Antibody recognition of an archaeal HEPN domain

A protein surface that mixes charged and hydrophobic side chains poses two problems at once. Its charges need partners to replace the water they lose on binding, while its nonpolar patches need a close fit in shape. The site considered here, on a HEPN domain-containing protein from Archaea, was such a surface, formed by helices and adjoining loops. The binder was an antibody Fv.

Target sequence: MKSKEKVDLFFERAENFLKGAQERFQDSDWDLTCFMAEQSAQLYLKAIILEKTGDFPKTHSIKELFSTLYNITKNERFKYNRQKLRFLEAAYFNARYFTISYDEKDAEDALKIVNEVKKLVGSIRSDKKKK

Starting design: VH: QVQLVQSGAEVKKPGSSVKVSCKASGGSFLRYPIHWVRQAPGQGLEWMGEIFPVTGDTDYNQRFKGRVTITADESTSTAYMELSSLRSEDTAVYYCARFRRSRGLFGIDIWGQGTLVTVSS VL: DIVMTQTPLSLSVTPGQPASISCRSSQSLSGLSIDDSLHWYLQKPGQSPQLLIYEISNRASGVPDRFSGSGSGTDFTLKISRVEAEDVGVYYCMQTSKDQDTFGQGTKLEIK

Predicted starting complex, target first:
């Protein structure tokens, strides 16, 4: 699969996870909403790193993905709120422990954070016309 | 309602160590960071560090690097802060603190009652 | 490390009058977050600190509307439109956006 096709696939998967998170929110499945929101954010970040560098990130850490983007772009907008990143990243680890129970407010915040990540990633995404 | 209950006051000699406990009740322990903040007599608040219990990740104030160790026990919903090589200037009230998220809040809003640690010969 | 500098360090206010406390960071707190992570705490005499304002301008639950927060970048302000007796204590700003969390040195508010 060519690099451009991989980038498009990762963005598509990120969008599907966001849509899925929104649907799980409507179903009042707060745990799954938070998990899918984290997966969506992770994929958006991986997709833009792949687009910018041609390389596929190995990490699952959202904090490391943001740090990588700061190092690539030197854009201060990638110095994101520490506590929000820790909150979202915890949803990834919840699947391993089965001990965290999220509520509606948690799910609302997870969706807000992933939408912020989507907007940020979109703001630096390459324009096909400009390439 | 989330509450943070700390261990009792301690008197310690210079060069020893102290371990303060912080038990969380009424909410999920794993979901939120536990912070440690101290306040020397007549002085301001000083952030010491934090632990994120679900990952075990810690962050420390560089001023305390090598002397502070923060841990968490998920089975008992208890965080611990150990400060080693105690000096007289470590005499302070030690707080554990945790944010409780309400809409848009990503900061500390729940504090323990404080633990007085007195370091004297 | 980001140093948070508060001014004034002490404030004596006649009841009913306004008060203003400044908090300045050594580096810009702006970043990826739309809601900057600058918070204000009040420590009343003999008590643990309590959250007053979170993310620059949002009042915590139960905080009267006479308290307001504002600012951006490096300059932040807490205002009390009309000081009341129960407002006595030490006010701290805190940043949680970059590096280690840090507090300002505190501003003691007294009634004269």
């Amino acid at each position: 699969m060519k690099s451009k096709e991989k980038v498009d696939l990762f963005f598509e998967r990120a969008e599907n996870f966001l849509k899925g998170a929104q649907e799980r929110f409507q179903d009042s499945d707060w745990d799954l909403t938070c998990f899918m929101a984290e997966q969506s954010a992770q994929l958006y970040l991986k997709a833009i790193i792949l687009e910018k560098t041609g390389d596929f990130p190995k990490t699952h850490s959202i904090k490391e993905l943001f740090s990588t983007l700061y190092n690539i772009t030197k854009n201060e907008r990638f110095k994101y709120n520490r506590q929000k990143l820790r909150f979202l990243e915890a949803a990834y680890f919840n699947a391993r422990y089965f001990t965290i129970s999220y509520d509606e407010k948690d799910a609302e915040d997870a969706l807000k954070i992933v939408n912020e990540v989507k907007k940020l990633v979109g703001s630096i995404r390459s324009d096909k016309k400009k390439k | 309602q989330v509450q943070l209950v700390q261990s009792g006051a301690e008197v310690k000699k210079p060069g020893s160590s102290v371990k303060v406990s912080c038990k969380a009740s009424g909410g999920s322990f794993l979901r939120y960071p536990i912070h440690w903040v101290r306040q020397a007599p007549g002085q301001g608040l000083e952030w010491m560090g934090e632990i994120f219990p679900v990952t075990g990740d810690t962050d420390y104030n560089q001023r305390f690097k090598g002397r502070v160790t923060i841990t968490a026990d998920e089975s008992t919903s208890t965080a611990y802060m150990e400060l080693s090589s105690l000096r007289s200037e470590d005499t302070a009230v030690y707080y554990c603190a945790r944010f409780r998220r309400s809409r848009g809040l990503f900061g500390i809003d729940i504090w323990g009652q404080g633990t007085l640690v007195t370091v004297s010969s | 490390d980001i140093v948070m500098t508060q001014t004034p360090l002490s404030l004596s206010v006649t009841p009913g009058q306004p008060a203003s406390i400044s908090c300045r960071s050594s580096q810009s707190l702006s970043g990826l977050s739309i809601d900057d992570s600058l918070h204000w705490y009040l420590q009343k005499p003999g008590q643990s600190p309590q959250l007053l304002i979170y993310e620059i301008s949002n009042r915590a639950s139960g905080v009267p509307d006479r308290f307001s927060g504002s600012g951006s970048g490096t300059d932040f302000t807490l205002k009390i439109s009309r000081v009341e007796a129960e407002d006595v204590g030490v006010y701290y700003c805190m940043q949680t956006s970059k590096d280690q969390d840090t507090f300002g040195q505190g501003t003691k508010l007294e009634i004269k």

All structures and outcomes were computed rather than measured, each effect coming from a comparison of predicted interfaces. Antibody residues carry the prefix H: or L: for the heavy or light chain and are numbered sequentially along each chain; target residues have no prefix. Each variant was made from, and compared with, the best design up to that point, called the baseline.

The first variant had serine in place of L:Lys98, a residue of CDR-L3 that lay against the target's Lys79. The substitution was predicted to be deleterious. The variant could not be placed reliably on the target, so its contacts offered no explanation.

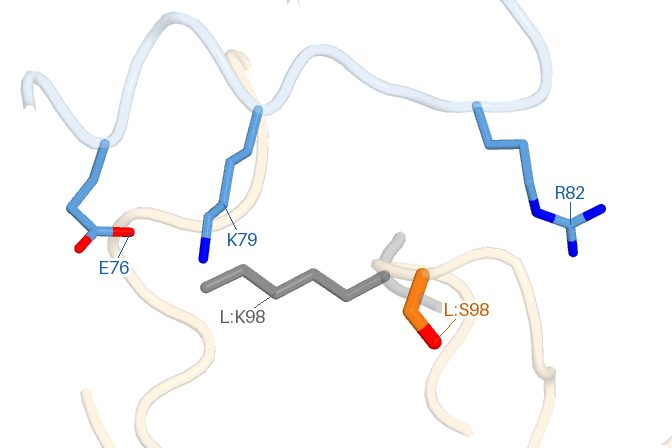
Serine (orange) in place of L:Lys98 (gray), with target residues Glu76, Lys79 and Arg82 in blue. Each close-up shows one of several predicted models, with close polar atoms joined by dashes; the description keeps to bonds found in a majority of the models.

The second variant combined threonine in place of H:Glu50 with tryptophan in place of both H:Val54 and L:Asp99. The glutamate had formed a salt bridge with Arg82 and a hydrogen bond to Gln83, the valine had touched Ile100, and the aspartate had hydrogen-bonded to Arg82 through its backbone. This variant ranked lower, and its binding geometry was uncertain. Loss of a charge partner or crowding by the indole rings could have been responsible.

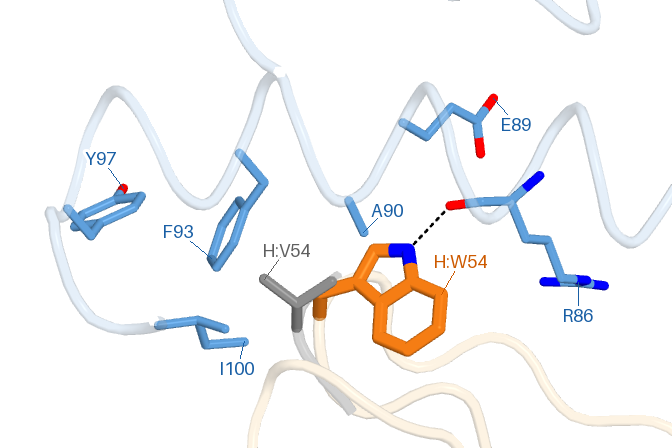
Tryptophan in place of H:Val54, with target residues including Ala90, Phe93, Tyr97 and Ile100.

Proline was next put in place of L:Asp35, which only grazed Lys84 from CDR-L1. The result ranked below the baseline and gave no dependable model of the complex. With so little direct contact at stake, the cost may have come from proline's restriction of the loop backbone, or from removing a negative charge near a lysine.

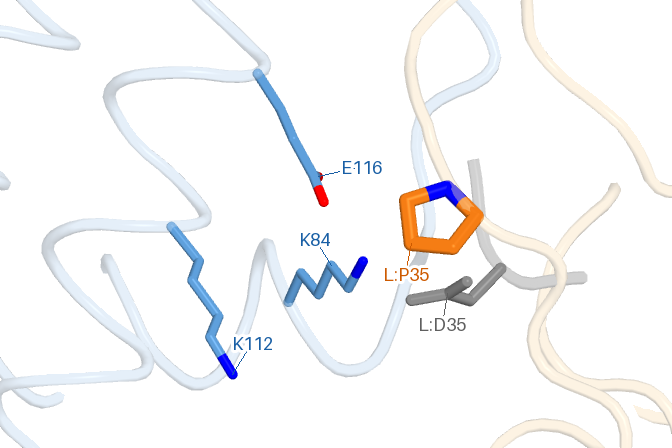
Proline in place of L:Asp35, with the target's Lys84, Lys112 and Glu116.

The fourth variant carried glutamate in place of H:Asp57, lysine in place of L:Leu32 and glycine in place of L:Ser97. The aspartate had sat near the like charge of Glu89, the leucine had rested on Tyr80 and Leu120, and the serine had brushed Tyr80 and Arg82. Together the substitutions were predicted to be deleterious. No new contacts could be trusted. Lysine plausibly suited the hydrophobic patch poorly, and glutamate kept the charge near Glu89, but the effects were not separable.

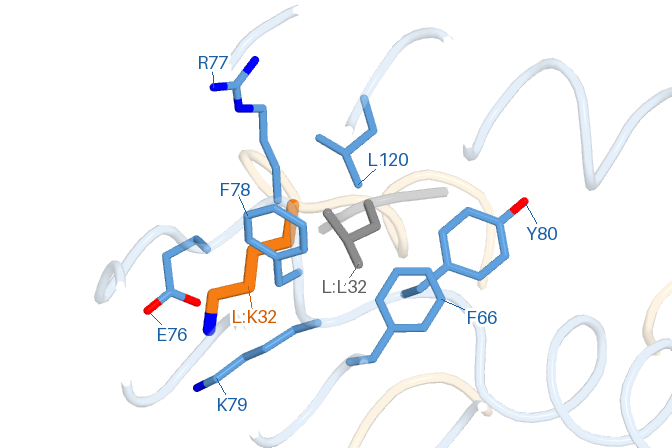
Lysine in place of L:Leu32, superimposed on the baseline pose, with target residues including Phe66, Tyr80 and Leu120.

Glycine in place of H:Val54 removed the CDR-H2 side chain that met Ile100. This variant ranked lower, with no well-defined position on the target. Lost nonpolar contact and a more flexible loop were both reasonable explanations.

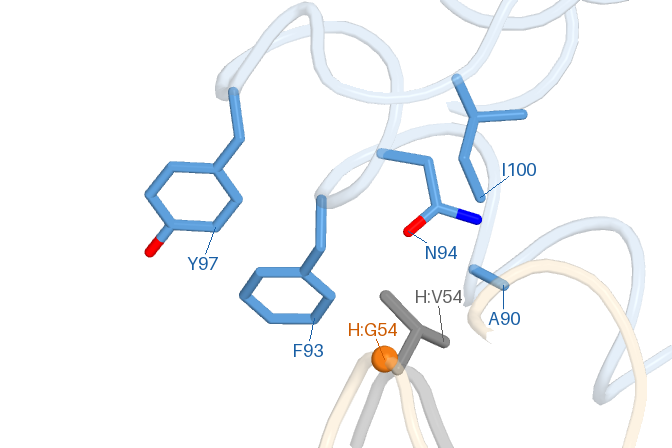
Glycine in place of H:Val54, with target residues including Phe93, Asn94 and Ile100.

The sixth variant introduced arginine in place of H:Thr55, serine in place of H:Asp59 and tyrosine in place of L:Asp101. The threonine had contacted Phe93, both aspartates had formed salt bridges with Arg82, and H:Asp59 had also paired with Arg86. The combination was predicted to be strongly deleterious. Although the complex could not be modelled with confidence, an electrostatic cause seemed likely, since acids facing the target's arginines had been removed and a positive charge added.

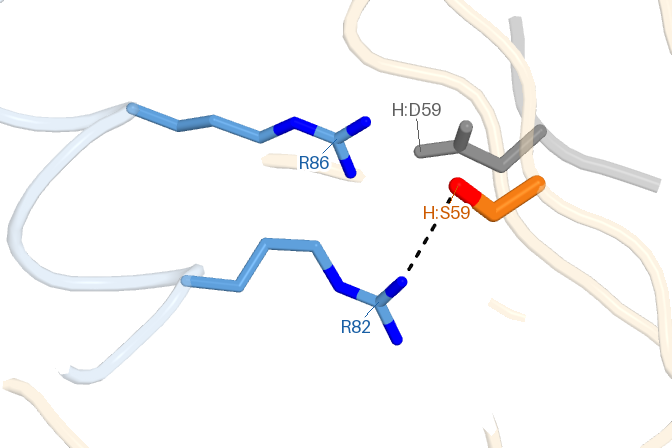
Serine in place of H:Asp59, with the target's Arg82 and Arg86.

In the seventh variant, glutamine stood in place of H:Glu50, tryptophan in place of L:Leu32 and methionine in place of L:Ser33. The glutamate had engaged Arg82 and Gln83, the leucine had met Tyr80 and Leu120, and the serine had scarcely reached Lys84. It ranked lower, leaving the starting design as the baseline. Its contacts were unresolved. Glutamine could not have preserved the salt bridge, and the enlarged neighbors in CDR-L1 may have been hard to accommodate together.

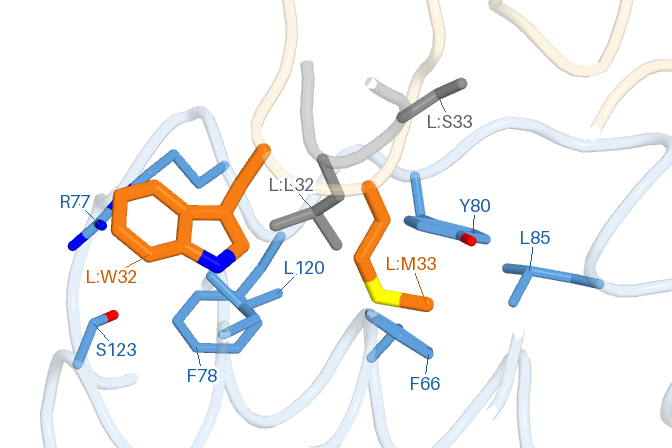
Tryptophan and methionine in place of L:Leu32 and L:Ser33, overlaid on the baseline pose, with target residues including Phe66, Tyr80, Leu85 and Leu120.

The eighth variant had tyrosine in place of both H:Phe52 and H:Phe106, and leucine in place of L:Ser33. H:Phe52 had lain against Arg86 and Ala90, H:Phe106 in CDR-H3 had covered Gln83, Lys84, Phe87 and Asp109, and the serine had made only its marginal contact with Lys84. The set was predicted to be beneficial and became the baseline.

L:Leu33 now packed against Phe66, Glu116 and Val117, and its backbone hydrogen-bonded to that of Asn81. H:Tyr52 retained Arg86, while H:Tyr106 touched Asn81 and Lys84 and hydrogen-bonded to the lysine. Elsewhere, H:Leu105 gained contact with Phe87 and Asp109, although the hydrogen bonds from H:Glu50 to Gln83 and from L:Ser37 to Asn81 were lost. Burial of nonpolar surface by the new leucine was an attractive explanation, but the tyrosines might equally have contributed.

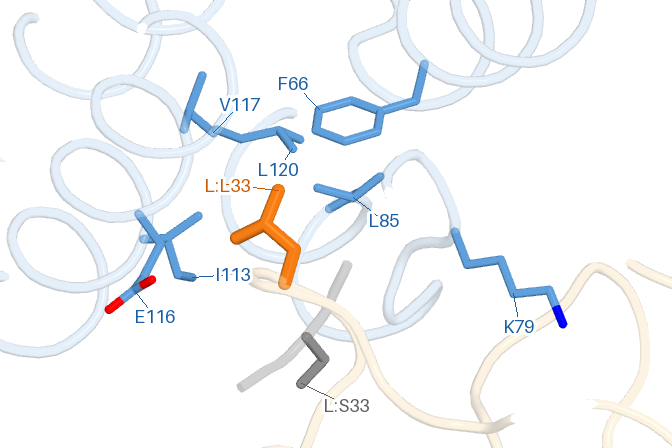
Leucine in place of L:Ser33, with target residues including Phe66, Ile113, Glu116 and Val117.

The ninth variant put leucine in place of H:Phe99, isoleucine in place of L:Leu33 and histidine in place of L:Ser97. The phenylalanine had rested on Gln83, L:Leu33 had held the contacts just described, and the serine had lightly touched Tyr80, Asn81 and Arg82. It ranked far lower, and no reliable arrangement of the complex emerged. Isoleucine branches closer to the backbone than leucine and may have disturbed the loop, though the lost aromatic ring or the bulkier histidine could also have mattered.

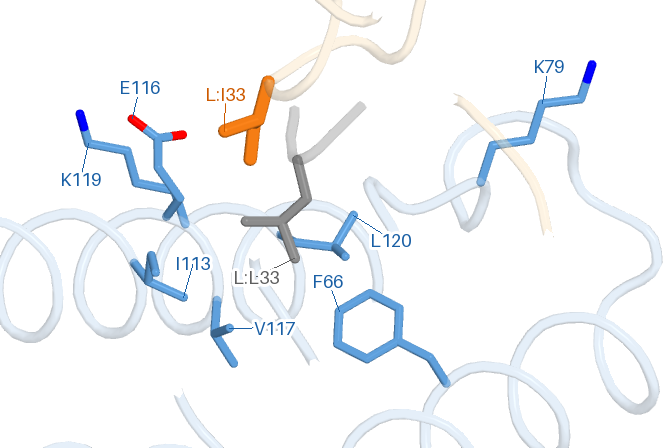
Isoleucine in place of L:Leu33, superimposed on the baseline pose, with target residues including Phe66, Glu116 and Val117.

Methionine in place of H:Asp59 altered only the CDR-H2 residue that bridged Arg82 and Arg86. This single substitution was predicted to be strongly deleterious. The methionine's contacts could not be established, but the result suggested that the arginines needed a carboxylate here, consistent with the earlier variant that included serine at this position.

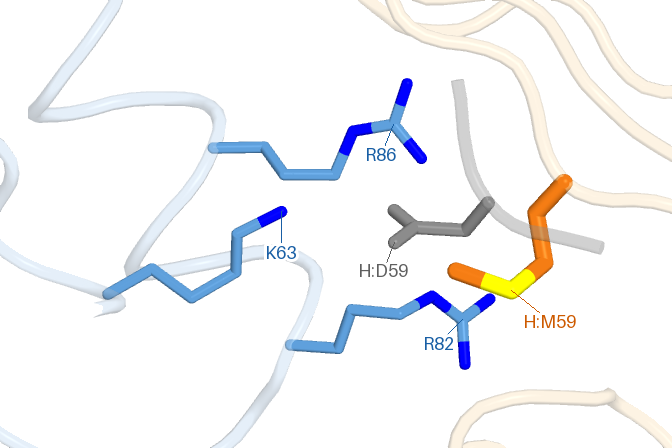
Methionine in place of H:Asp59, with the target's Lys63, Arg82 and Arg86.

Isoleucine was then tried in place of H:Tyr52, which lay against Arg86. The variant ranked lower and its placement was doubtful. A flat aromatic ring can offer arginine a broad surface, which a branched aliphatic side chain probably could not reproduce.

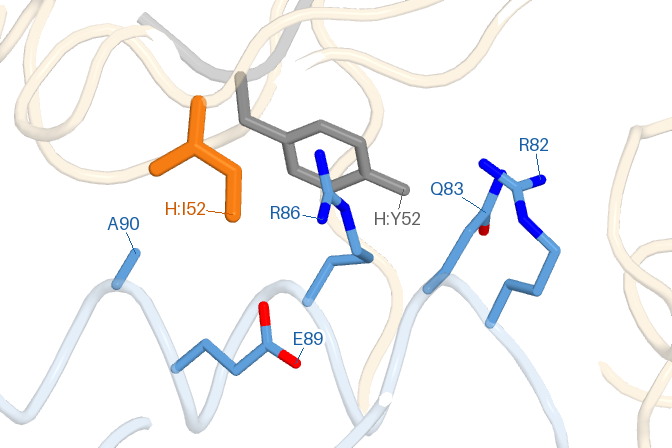
Isoleucine in place of H:Tyr52, with target residues including Gln83, Arg86 and Ala90.

The twelfth variant combined isoleucine in place of H:Arg101, phenylalanine in place of L:Leu32 and serine in place of L:Lys98. In the current baseline, the arginine touched Lys105 and formed a salt bridge with Asp106, the leucine met Lys119 and Leu120, and the lysine's backbone hydrogen-bonded to Arg82. This variant ranked far higher, and all three substitutions were carried forward.

The antibody shifted on the target. H:Ile101 settled against Arg86 and Phe87, while L:Phe32 contacted Phe66, Tyr80, Glu116, Val117 and Leu120 and made a hydrogen bond with Asn81, backbone to backbone. L:Ser98 kept the backbone bond to Arg82. H:Glu50 regained Gln83 and paired with Arg86, whereas H:Asp57 lost that arginine and H:Leu105 lost Phe87. Better coverage of the hydrophobic patches probably outweighed the losses, although no substitution was isolated. The serine had been deleterious alone in the starting design, so either its effect depended on context or its companions more than compensated.

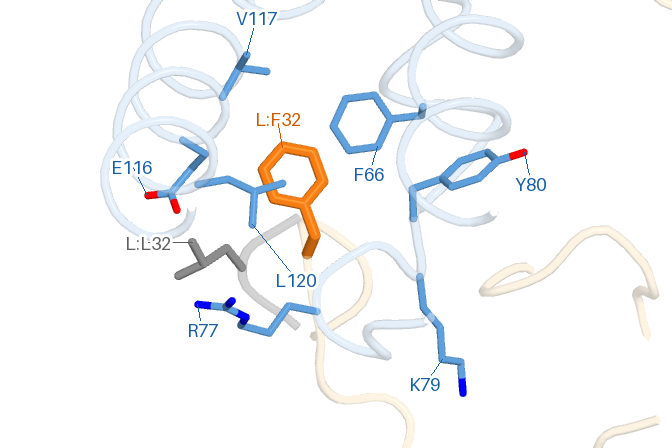
Phenylalanine in place of L:Leu32, with target residues including Phe66, Tyr80, Val117 and Leu120.

Valine in place of H:Pro33 changed a CDR-H1 residue that only skimmed Gln83 and Arg86. The substitution was predicted to be beneficial and entered the baseline. Valine touched those residues just as lightly, so its own contacts did not explain the gain. Nearby, however, H:Ser28 now reached Ile100, and H:Leu30 met Ala90 and Asn94. Releasing proline's backbone constraint may have let the loop lie closer to the target.

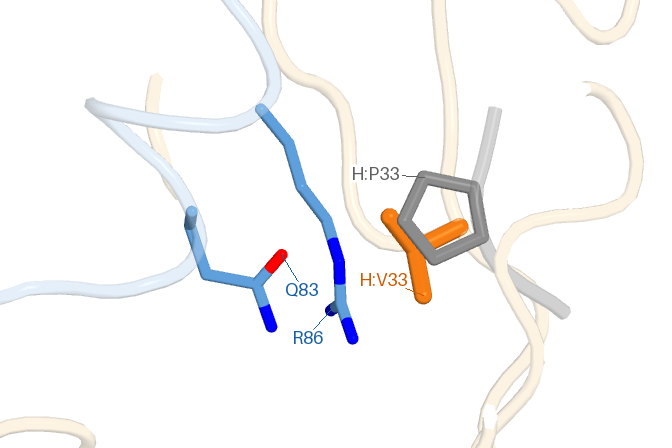
Valine in place of H:Pro33, with the target's Gln83 and Arg86.

Histidine was put in place of H:Tyr106, which by then covered Gln83, Lys84, Phe87 and Asp109 and hydrogen-bonded to Asp109. The variant ranked lower. Histidine made no consistent contact with the target, H:Ser28 lost Ile100, and L:Phe32 lost Tyr80. New contacts from H:Ser102 to Phe87 and from H:Arg103 to the backbone of Ser101 apparently did not compensate. The smaller, more polar ring probably could not span the same surface.

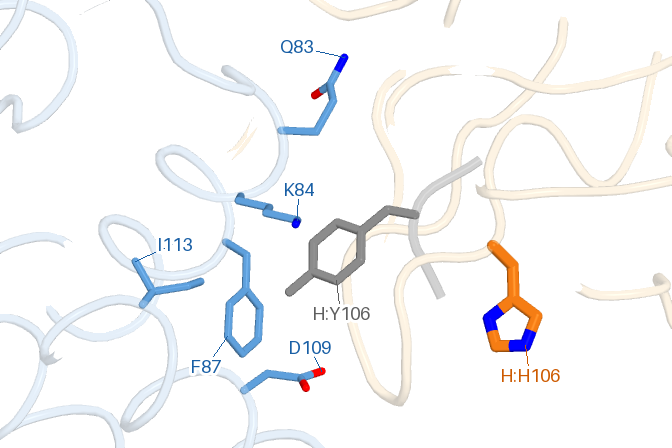
Histidine in place of H:Tyr106, with target residues including Gln83, Lys84, Phe87 and Asp109.

The best design overall was therefore the thirteenth variant, which ranked far higher than the start and had a confidently predicted interface. It carried H:Val33, H:Tyr52, H:Ile101, H:Tyr106, L:Phe32, L:Leu33 and L:Ser98.

Final design: VH: QVQLVQSGAEVKKPGSSVKVSCKASGGSFLRYVIHWVRQAPGQGLEWMGEIYPVTGDTDYNQRFKGRVTITADESTSTAYMELSSLRSEDTAVYYCARFRISRGLYGIDIWGQGTLVTVSS VL: DIVMTQTPLSLSVTPGQPASISCRSSQSLSGFLIDDSLHWYLQKPGQSPQLLIYEISNRASGVPDRFSGSGSGTDFTLKISRVEAEDVGVYYCMQTSSDQDTFGQGTKLEIK

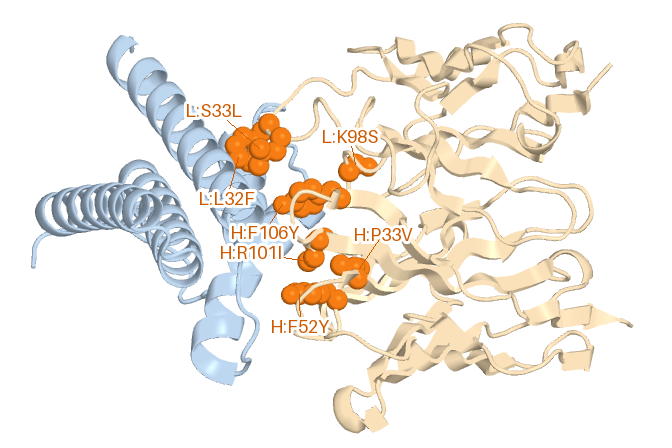
The final complex, with the target in pale blue, the antibody in pale orange and side chains that differ from the start as orange spheres.

The predictions favored a binder that met the target's basic residues with carboxylates. In the final model, H:Glu50, H:Asp57, H:Asp59 and L:Asp101 shared the cluster of Lys63, Arg82 and Arg86, with the clearest evidence for H:Asp59, while L:Asp36 and L:Glu55 paired with Lys84. Positive charge found its partners elsewhere, H:Arg31 with Asp106 and H:Arg103 with Asp103.

Around these charges, the predictions favored large aromatic side chains at H:52, against Arg86, and at H:106, against Phe87 and its neighbors. They also favored valine over proline at H:33 and a modest nonpolar side chain at H:54, beside Phe93 and Phe98. Isoleucine at H:101, and phenylalanine at L:32 with leucine at L:33 over the patch around Phe66, Ile113 and Leu120, were supported only in combinations. The changes to avoid, for predicted binding, were removing the acids opposite Arg82 and Arg86, giving up either of the new tyrosines for a smaller side chain, and placing glycine at H:54 or proline at L:35.